Interviewer: The target is a cupin domain-containing protein from Kribbella: MTNEPIDLRAVLATFDDLWNPRIAARINDYDIRVTHVKGSYIWHVHDSTDELFLTLDGDFNIAVRDPDERVISLPAGSLFVVPKGIYHRPFSDGGAQILVMDPANTPTTGDTHDPLPDHIQTHTGIEL

The starting design is a 70-residue minibinder: SREEREEEERIAAELERLAREIVELKDRGDEEGAARVQAEYMRVLEEHNVNAQIYLRRGELRVLARKRRR

Backbone model:
Amino acid sequence: MTNEPIDLRAVLATFDDLWNPRIAARINDYDIRVTHVKGSYIWHVHDSTDELFLTLDGDFNIAVRDPDERVISLPAGSLFVVPKGIYHRPFSDGGAQILVMDPANTPTTGDTHDPLPDHIQTHTGIEL
Amino acid sequence: SREEREEEERIAAELERLAREIVELKDRGDEEGAARVQAEYMRVLEEHNVNAQIYLRRGELRVLARKRRR
């Protein structure tokens, strides 16, 4: 592998499915994952890991329960770290492209989550 | 093996051409065209059982391909 910059725009261009992050790069024991999102994800929580969200483009928001429910607005170019133990639900009415940073092998649906709808499947990121 | 690397280079060149075409089609707003080329890109990955790294070199989109393990 060459040590060259990763082309995230091109990575995101190669697929259109929603809520199915690809592992674009790794740093130490963390995945740098990218995905298209639209509509609402499920409420979920990671008990032992923080989770970083960065909006690359579009309209992105995170509902959190901390302790009351509130919405974090994440315009393009902004980031938010959901602390471990905080229930959250990412969503985007208009659609967005986001970067998510988690430790490797972190399940996309968390340690505890709402019942999975048919279009959401648990995995630990899709290798490119 | 030398033969495996040469095959990976040929596959990478094809994936690179396809990825550039997808980006160009999306830049033009041709989403249906992009979807057709995305399907071909995915078919090439699966047919040859490779992973692909998409990177920039001198501002240009490049692809490196590697056979998936077993």
């Amino acid at each position: 592998m060459t040590n060259e910059p990763i082309d995230l725009r091109a990575v995101l261009a190669t697929f259109d499915d929603l809520w199915n992050p690809r592992i674009a790069a790794r740093i130490n024991d963390y995945d740098i994952r990218v995905t298209h999102v639209k509509g609402s994800y499920i409420w979920h929580v990671h008990d032992s890991t923080d989770e970083l969200f960065l909006t690359l483009d579009g309209d992105f928001n995170i509902a959190v329960r901390d302790p009351d429910e509130r919405v974090i607005s994440l315009p393009a170019g902004s980031l938010f770290v959901v602390p471990k133990g905080i229930y959250h639900r990412p969503f985007s009415d208009g659609g967005a492209q986001i970067l998510v940073m988690d430790p490797a092998n972190t399940p996309t649906t968390g340690d505890t989550h709402d019942p999975l709808p048919d279009h959401i499947q648990t995995h630990t990121g899709i290798e490119l | 093996s030398r033969e495996e690397r040469e095959e990976e280079e040929r596959i990478a060149a094809e994936l690179e051409r396809l990825a550039r075409e997808i980006v160009e089609l999306k830049d033009r707003g041709d989403e249906e065209g992009a979807a057709r080329v995305q399907a071909e890109y995915m078919r090439v990955l699966e047919e040859h059982n490779v992973n692909a790294q998409i990177y920039l070199r001198r501002g240009e989109l490049r692809v490196l391909a590697r056979k998936r393990r077993r």

Where do they meet?

Designer: The binder's first strand pairs with the backbone of target P5, D7 and L128. Its two helices cover the target stretch from A10 to D16, while its second strand touches target M1 and A10. All structures and effects here are model predictions, plausible but untested by experiment. Each mutant is compared with the template, the best design so far, and residues belong to the binder unless assigned to the target.

Interviewer: What does I54V+L56R do in the first strand?

Designer: The predicted effect is negative, so the starting design remains the template. Both positions keep their backbone hydrogen bonds, and R56 adds a salt bridge to target D7. However, the smaller V54 touches target V11 without reaching A10, and K26 loses its hydrogen bond to target A13.

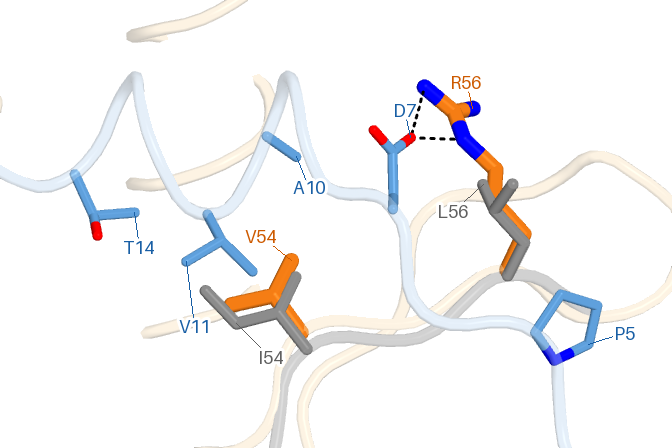
I54V+L56R, with old side chains gray, new ones orange, and target P5, D7, A10, V11 and T14 blue. Only one of the repeated predictions is pictured each time, with dashes for its possible hydrogen bonds; the text counts only contacts that most of the models share.

Interviewer: And Q38I+M42Q, in the second helix?

Designer: This has a positive predicted effect and becomes the template. I38 gives up glutamine's hydrogen bonds to target A13 and D16 and lies against target T14, F15 and D16. Where M42 only grazes the surface, Q42 hydrogen-bonds to the backbone of target T14. Together these gains may outweigh the lost polar contacts, which include K26's salt bridge to target D16.

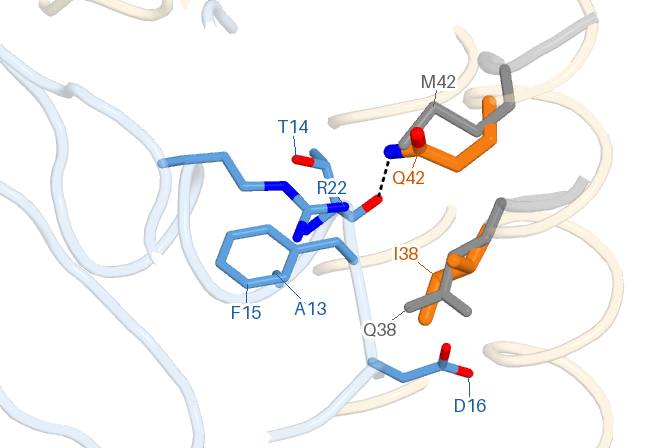
Q38I+M42Q beside target A13, T14, F15, D16 and R22.

Interviewer: How about Y41F+I54V, in the second helix and first strand?

Designer: Strongly negative, by prediction. F41 lacks tyrosine's hydroxyl but still meets target T14, while position 54 and I22 both lose touch with that threonine. Poorer coverage there may matter, though such modest shifts hardly explain so large a drop.

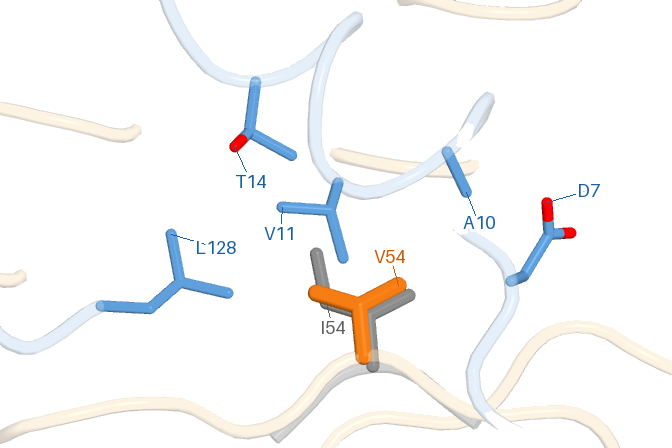
I54V with target D7, A10, V11, T14 and L128.

Interviewer: What about Y55D+L64F, one change in each strand?

Designer: The predicted effect is strongly negative, and the mutant has no reliable placement on the target. In the template, Y55 rests against target T2 and E4, and L64 against target M1 and T2. Aspartate removes a ring and could repel target E4, while phenylalanine may crowd the target's N-terminus.

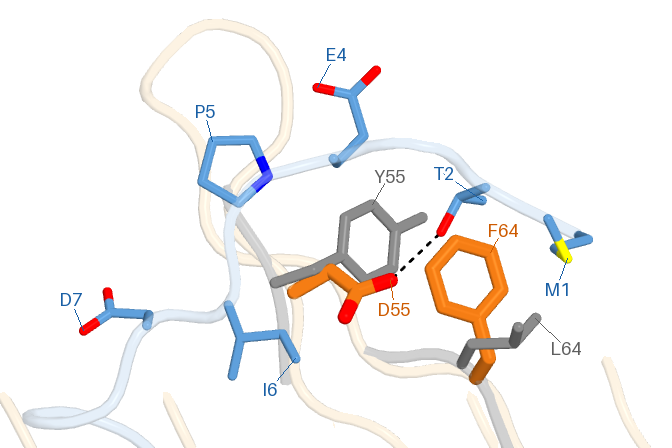
Y55D+L64F near target M1, T2 and E4 through D7.

Interviewer: Suppose the strands carry I54V+L61R instead?

Designer: Then the predicted effect is positive, and both changes enter the template. R61 exchanges leucine's contact with target A10 for a salt bridge to target D7, despite the like charge of target R9 nearby. V54 keeps its backbone bond and touches target A10 and V11, though no longer T14. Since I54V also appears in losing mutants, the salt bridge is a tempting explanation, but it is never tested alone.

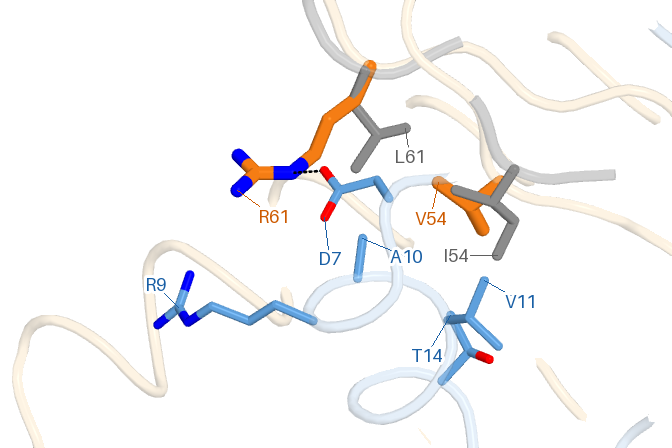
I54V+L61R among target D7, R9, A10, V11 and T14.

Interviewer: How does A19L+L64A fare, in the first helix and second strand?

Designer: It has a large negative predicted effect, leaving the bound arrangement uncertain. A19 only brushes target T14, and leucine may not fit in its place. Alanine at 64 probably cannot reach target M1 as leucine does.

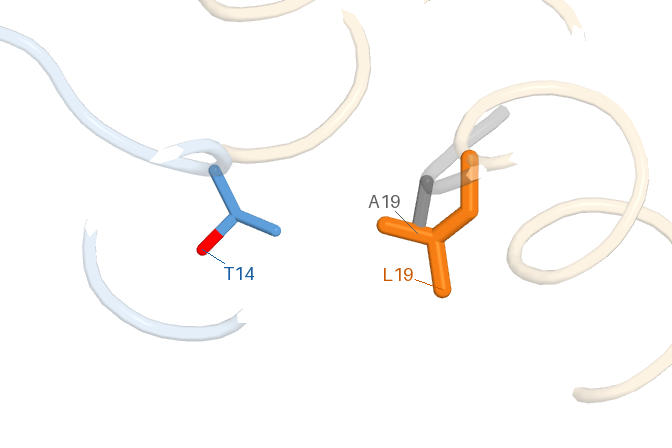
A19L overlaid on the template's pose, beside target T14.

Interviewer: What happens with Q53I+L56R in the first strand?

Designer: The prediction is positive, making this the template. I53 trades glutamine's hydrogen bond to the backbone of target A24 for nonpolar contact with that residue, while staying against target I6 and L128, a hydrophobic patch that should suit it. R56 retains the backbone bond to target P5 and adds a salt bridge to target D7. L56R also appears in a losing pair, so any benefit may depend on its surroundings.

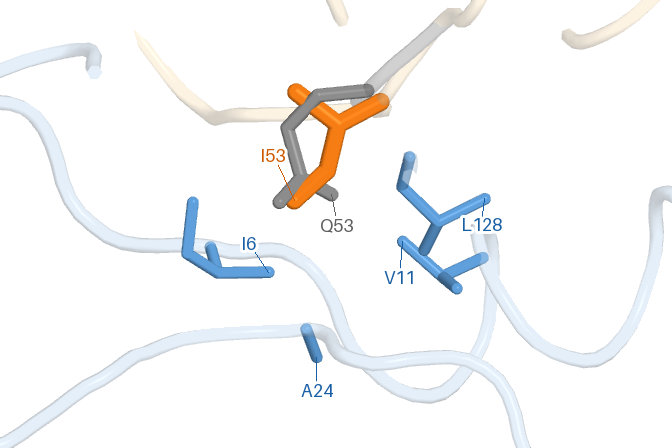
Q53I with target I6, V11, A24 and L128.

Interviewer: And A52I+Y55L, along the same strand?

Designer: A strongly negative effect is predicted, with no dependable complex. A52 merely skims target L128, so isoleucine adds bulk where there may be little room. Leucine also replaces the broad Y55 ring that covers target T2, E4 and I6. Either could be responsible.

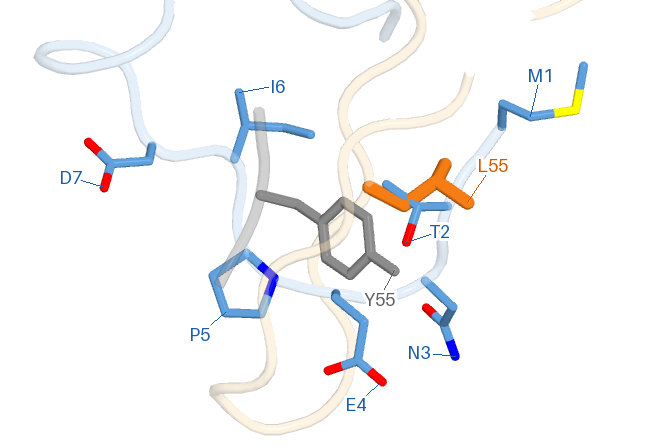
Y55L overlaid on the template's pose, along target M1 through D7.

Interviewer: What of K26E+N51L, in the first helix and first strand?

Designer: Its predicted effect is sharply negative, and the binder's position becomes unclear. In the template, K26 leans on target A13, and N51 on target E127 and L128. Glutamate might be repelled by target D16, while leucine may suit the target's charged chain end less well than asparagine.

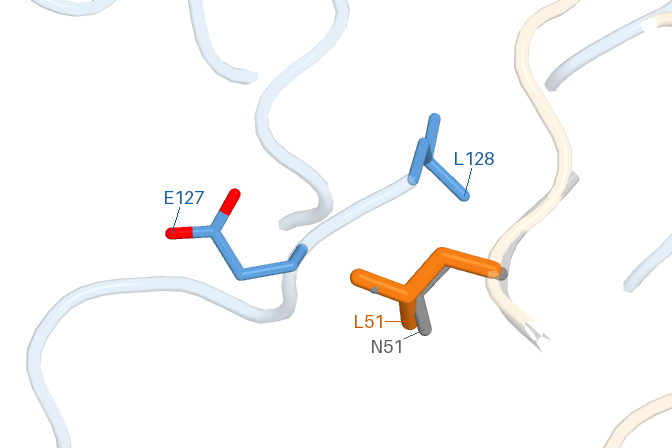
N51L overlaid on the template's pose, by target E127 and L128.

Interviewer: How does the first strand take A52M+R57K?

Designer: The effect is predicted to be strongly negative, without a trustworthy binding geometry. Methionine is much longer than the alanine beside target L128. Lysine keeps the positive charge but may not reproduce R57's packing and salt bridge with target E4.

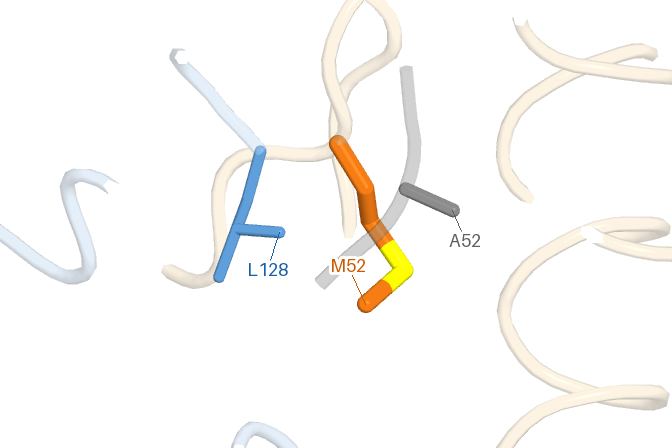
A52M next to target L128.

Interviewer: And I22T+V23Q, both in the first helix?

Designer: That gives a large negative predicted effect. T22 replaces isoleucine's packing against target A13 with a hydrogen bond to its backbone, and Q23 scarcely reaches target A10, where valine sits in the template. These small, nonpolar alanines seem to prefer hydrophobic partners.

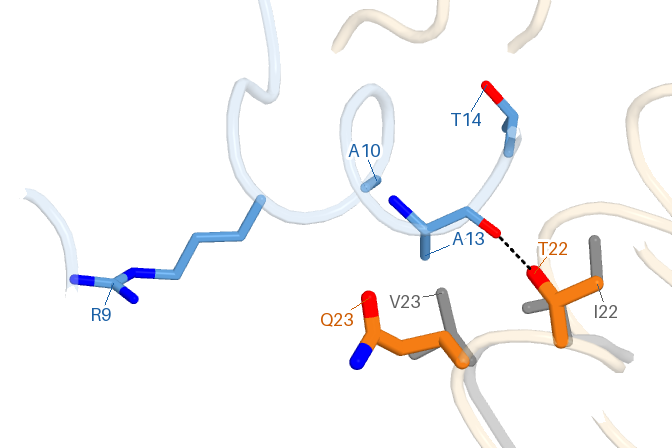
I22T+V23Q facing target R9, A10, A13 and T14.

Interviewer: What does V23A+L64I do, in the first helix and second strand?

Designer: The prediction is strongly negative. A23 lets go of target A10, and I64 of target M1 and T2. I22 and K26 also leave target A13, and D27 loses its salt bridge to target R9. Both replacements are nonpolar, which suggests that reach and shape matter too.

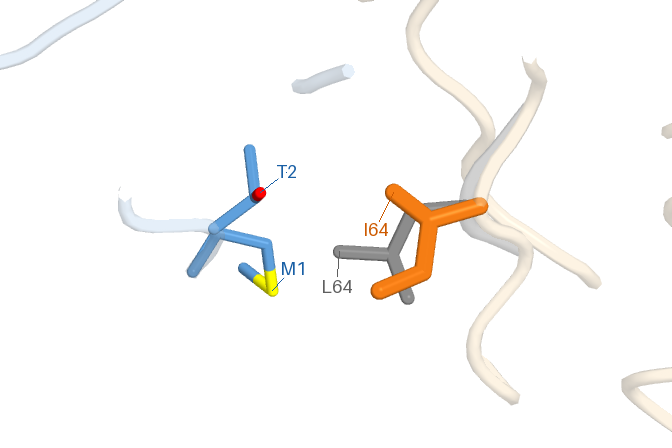
L64I with target M1 and T2.

Interviewer: How about N51Y+V54L in the first strand?

Designer: Here the predicted effect is heavily negative, and no convincing complex emerges. Tyrosine puts a large ring where N51 meets target E127 and L128. Leucine lacks valine's strand-favoring branch next to the backbone and may fit poorly against target A10 and V11.

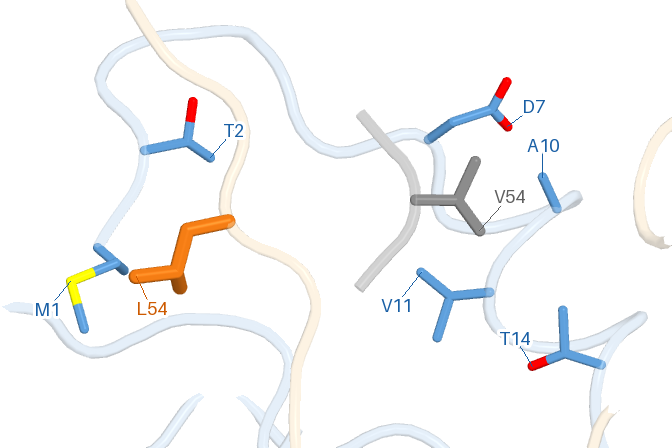
V54L overlaid on the template's pose, near target D7, A10, V11 and T14.

Interviewer: And A52Q+L64I, across the two strands?

Designer: Strongly negative in the prediction, with the placement unresolved. Glutamine enlarges position 52 beside target L128, and isoleucine reshapes the side chain that meets target M1 and T2. Larger residues at 52 repeatedly accompany losses, but always alongside another change, so crowding remains an inference.

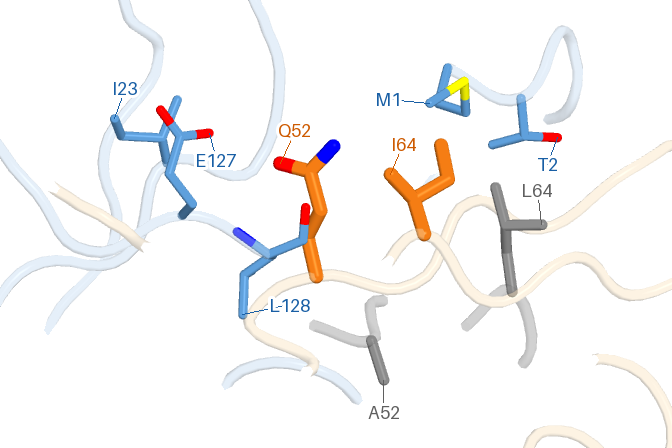
A52Q+L64I with target M1, T2, I23, E127 and L128.

Interviewer: What comes of I53W+Y55T in the first strand?

Designer: The predicted effect is negative. W53 hydrogen-bonds to the backbone of target A24, and T55 to target E4, but neither keeps its predecessor's contact with target I6. The first helix also loses contacts with target R9, A10 and A13, perhaps because the bulky tryptophan shifts the binder.

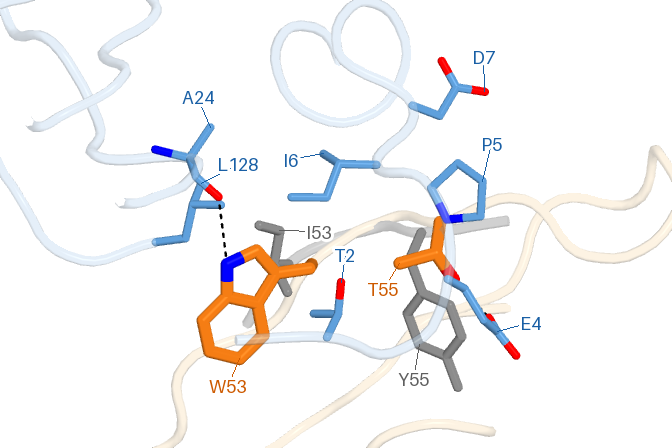
I53W+Y55T among target T2, E4, P5, I6, A24 and L128.

Interviewer: What does Q42S+Y55F do, in the second helix and first strand?

Designer: Its predicted effect is strongly negative, with no settled position for the binder. Serine may be too short to keep Q42's hydrogen bond to the backbone of target T14. Phenylalanine preserves the ring that covers target T2, E4 and I6 in the template, but drops its hydroxyl. Either loss could matter.

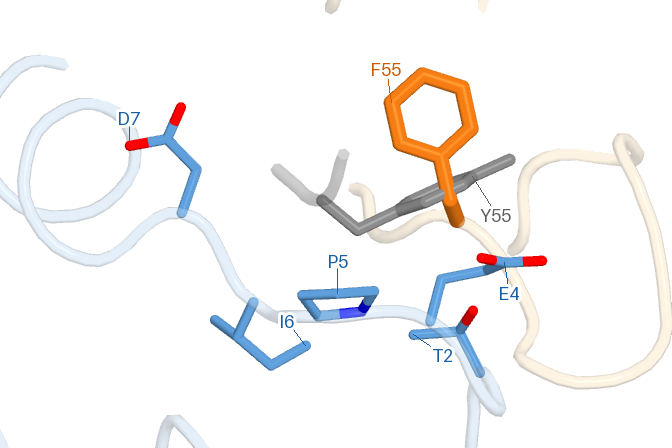
Y55F overlaid on the template's pose, along target T2 and E4 through D7.

Interviewer: What about I53Q+V54I, which restores two starting residues in the first strand?

Designer: A large negative effect is predicted. Q53 leaves target A24 and L128 for target M1 and T2, while I54 makes much the same contacts as valine. Farther off, I38 loses target F15 and D16. This fits a preference for isoleucine at 53, although the two changes cannot be separated.

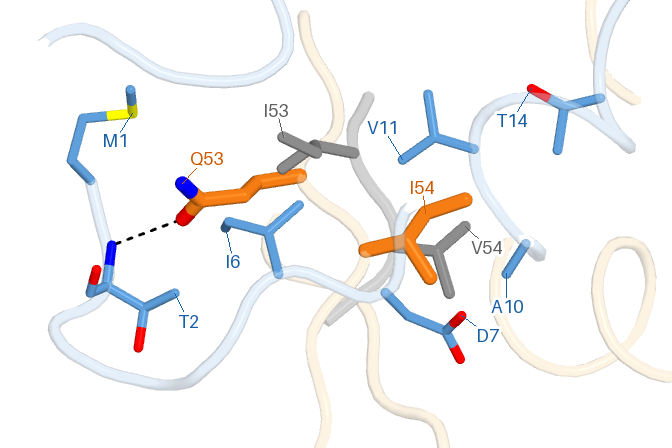
I53Q+V54I with target M1, T2, I6, D7, A10, V11 and T14.

Interviewer: Which design is best overall?

Designer: The template carrying Q38I+M42Q+Q53I+I54V+L56R+L61R, changes that sit in the second helix and both strands. Their predicted effect relative to the start is strongly positive, and the interface is modelled with confidence.

Its sequence is: SREEREEEERIAAELERLAREIVELKDRGDEEGAARVIAEYQRVLEEHNVNAIVYRRRGERRVLARKRRR

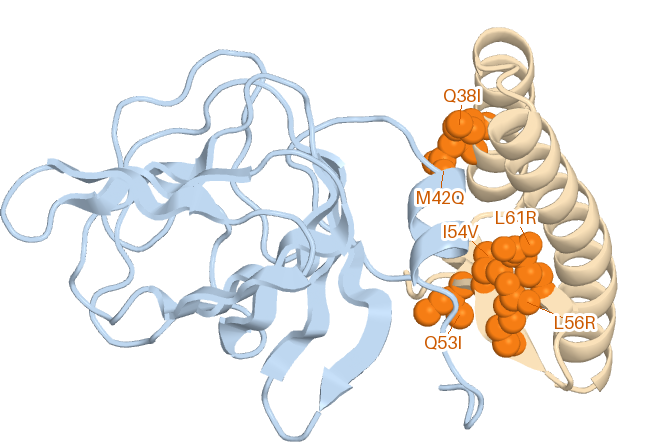
The whole final complex, with the target pale blue, the binder pale orange and side chains that differ from the start as orange spheres.

Interviewer: What does this target want from a binder?

Designer: The predictions favor a strand whose positions 54 and 56 pair with the backbone of target D7 and P5. Along it, they favor branched hydrophobic residues, I53 against target I6, A24 and L128 and V54 against target A10 and V11, with tyrosine at 55. Arginines at 56, 57 and 61 complement the acidic target E4 and D7, and L64 covers the target's N-terminus.

On the helices, the predictions favor nonpolar I22 and V23 over the target's alanines, D27 opposite target R9, and I38, Y41 and the hydrogen-bonding Q42 around target T14. They disfavor extra bulk at 51 through 53, polar residues at 22 and 23, and replacing Y55 or L64. Because every change comes in a pair, each single-position preference remains tentative.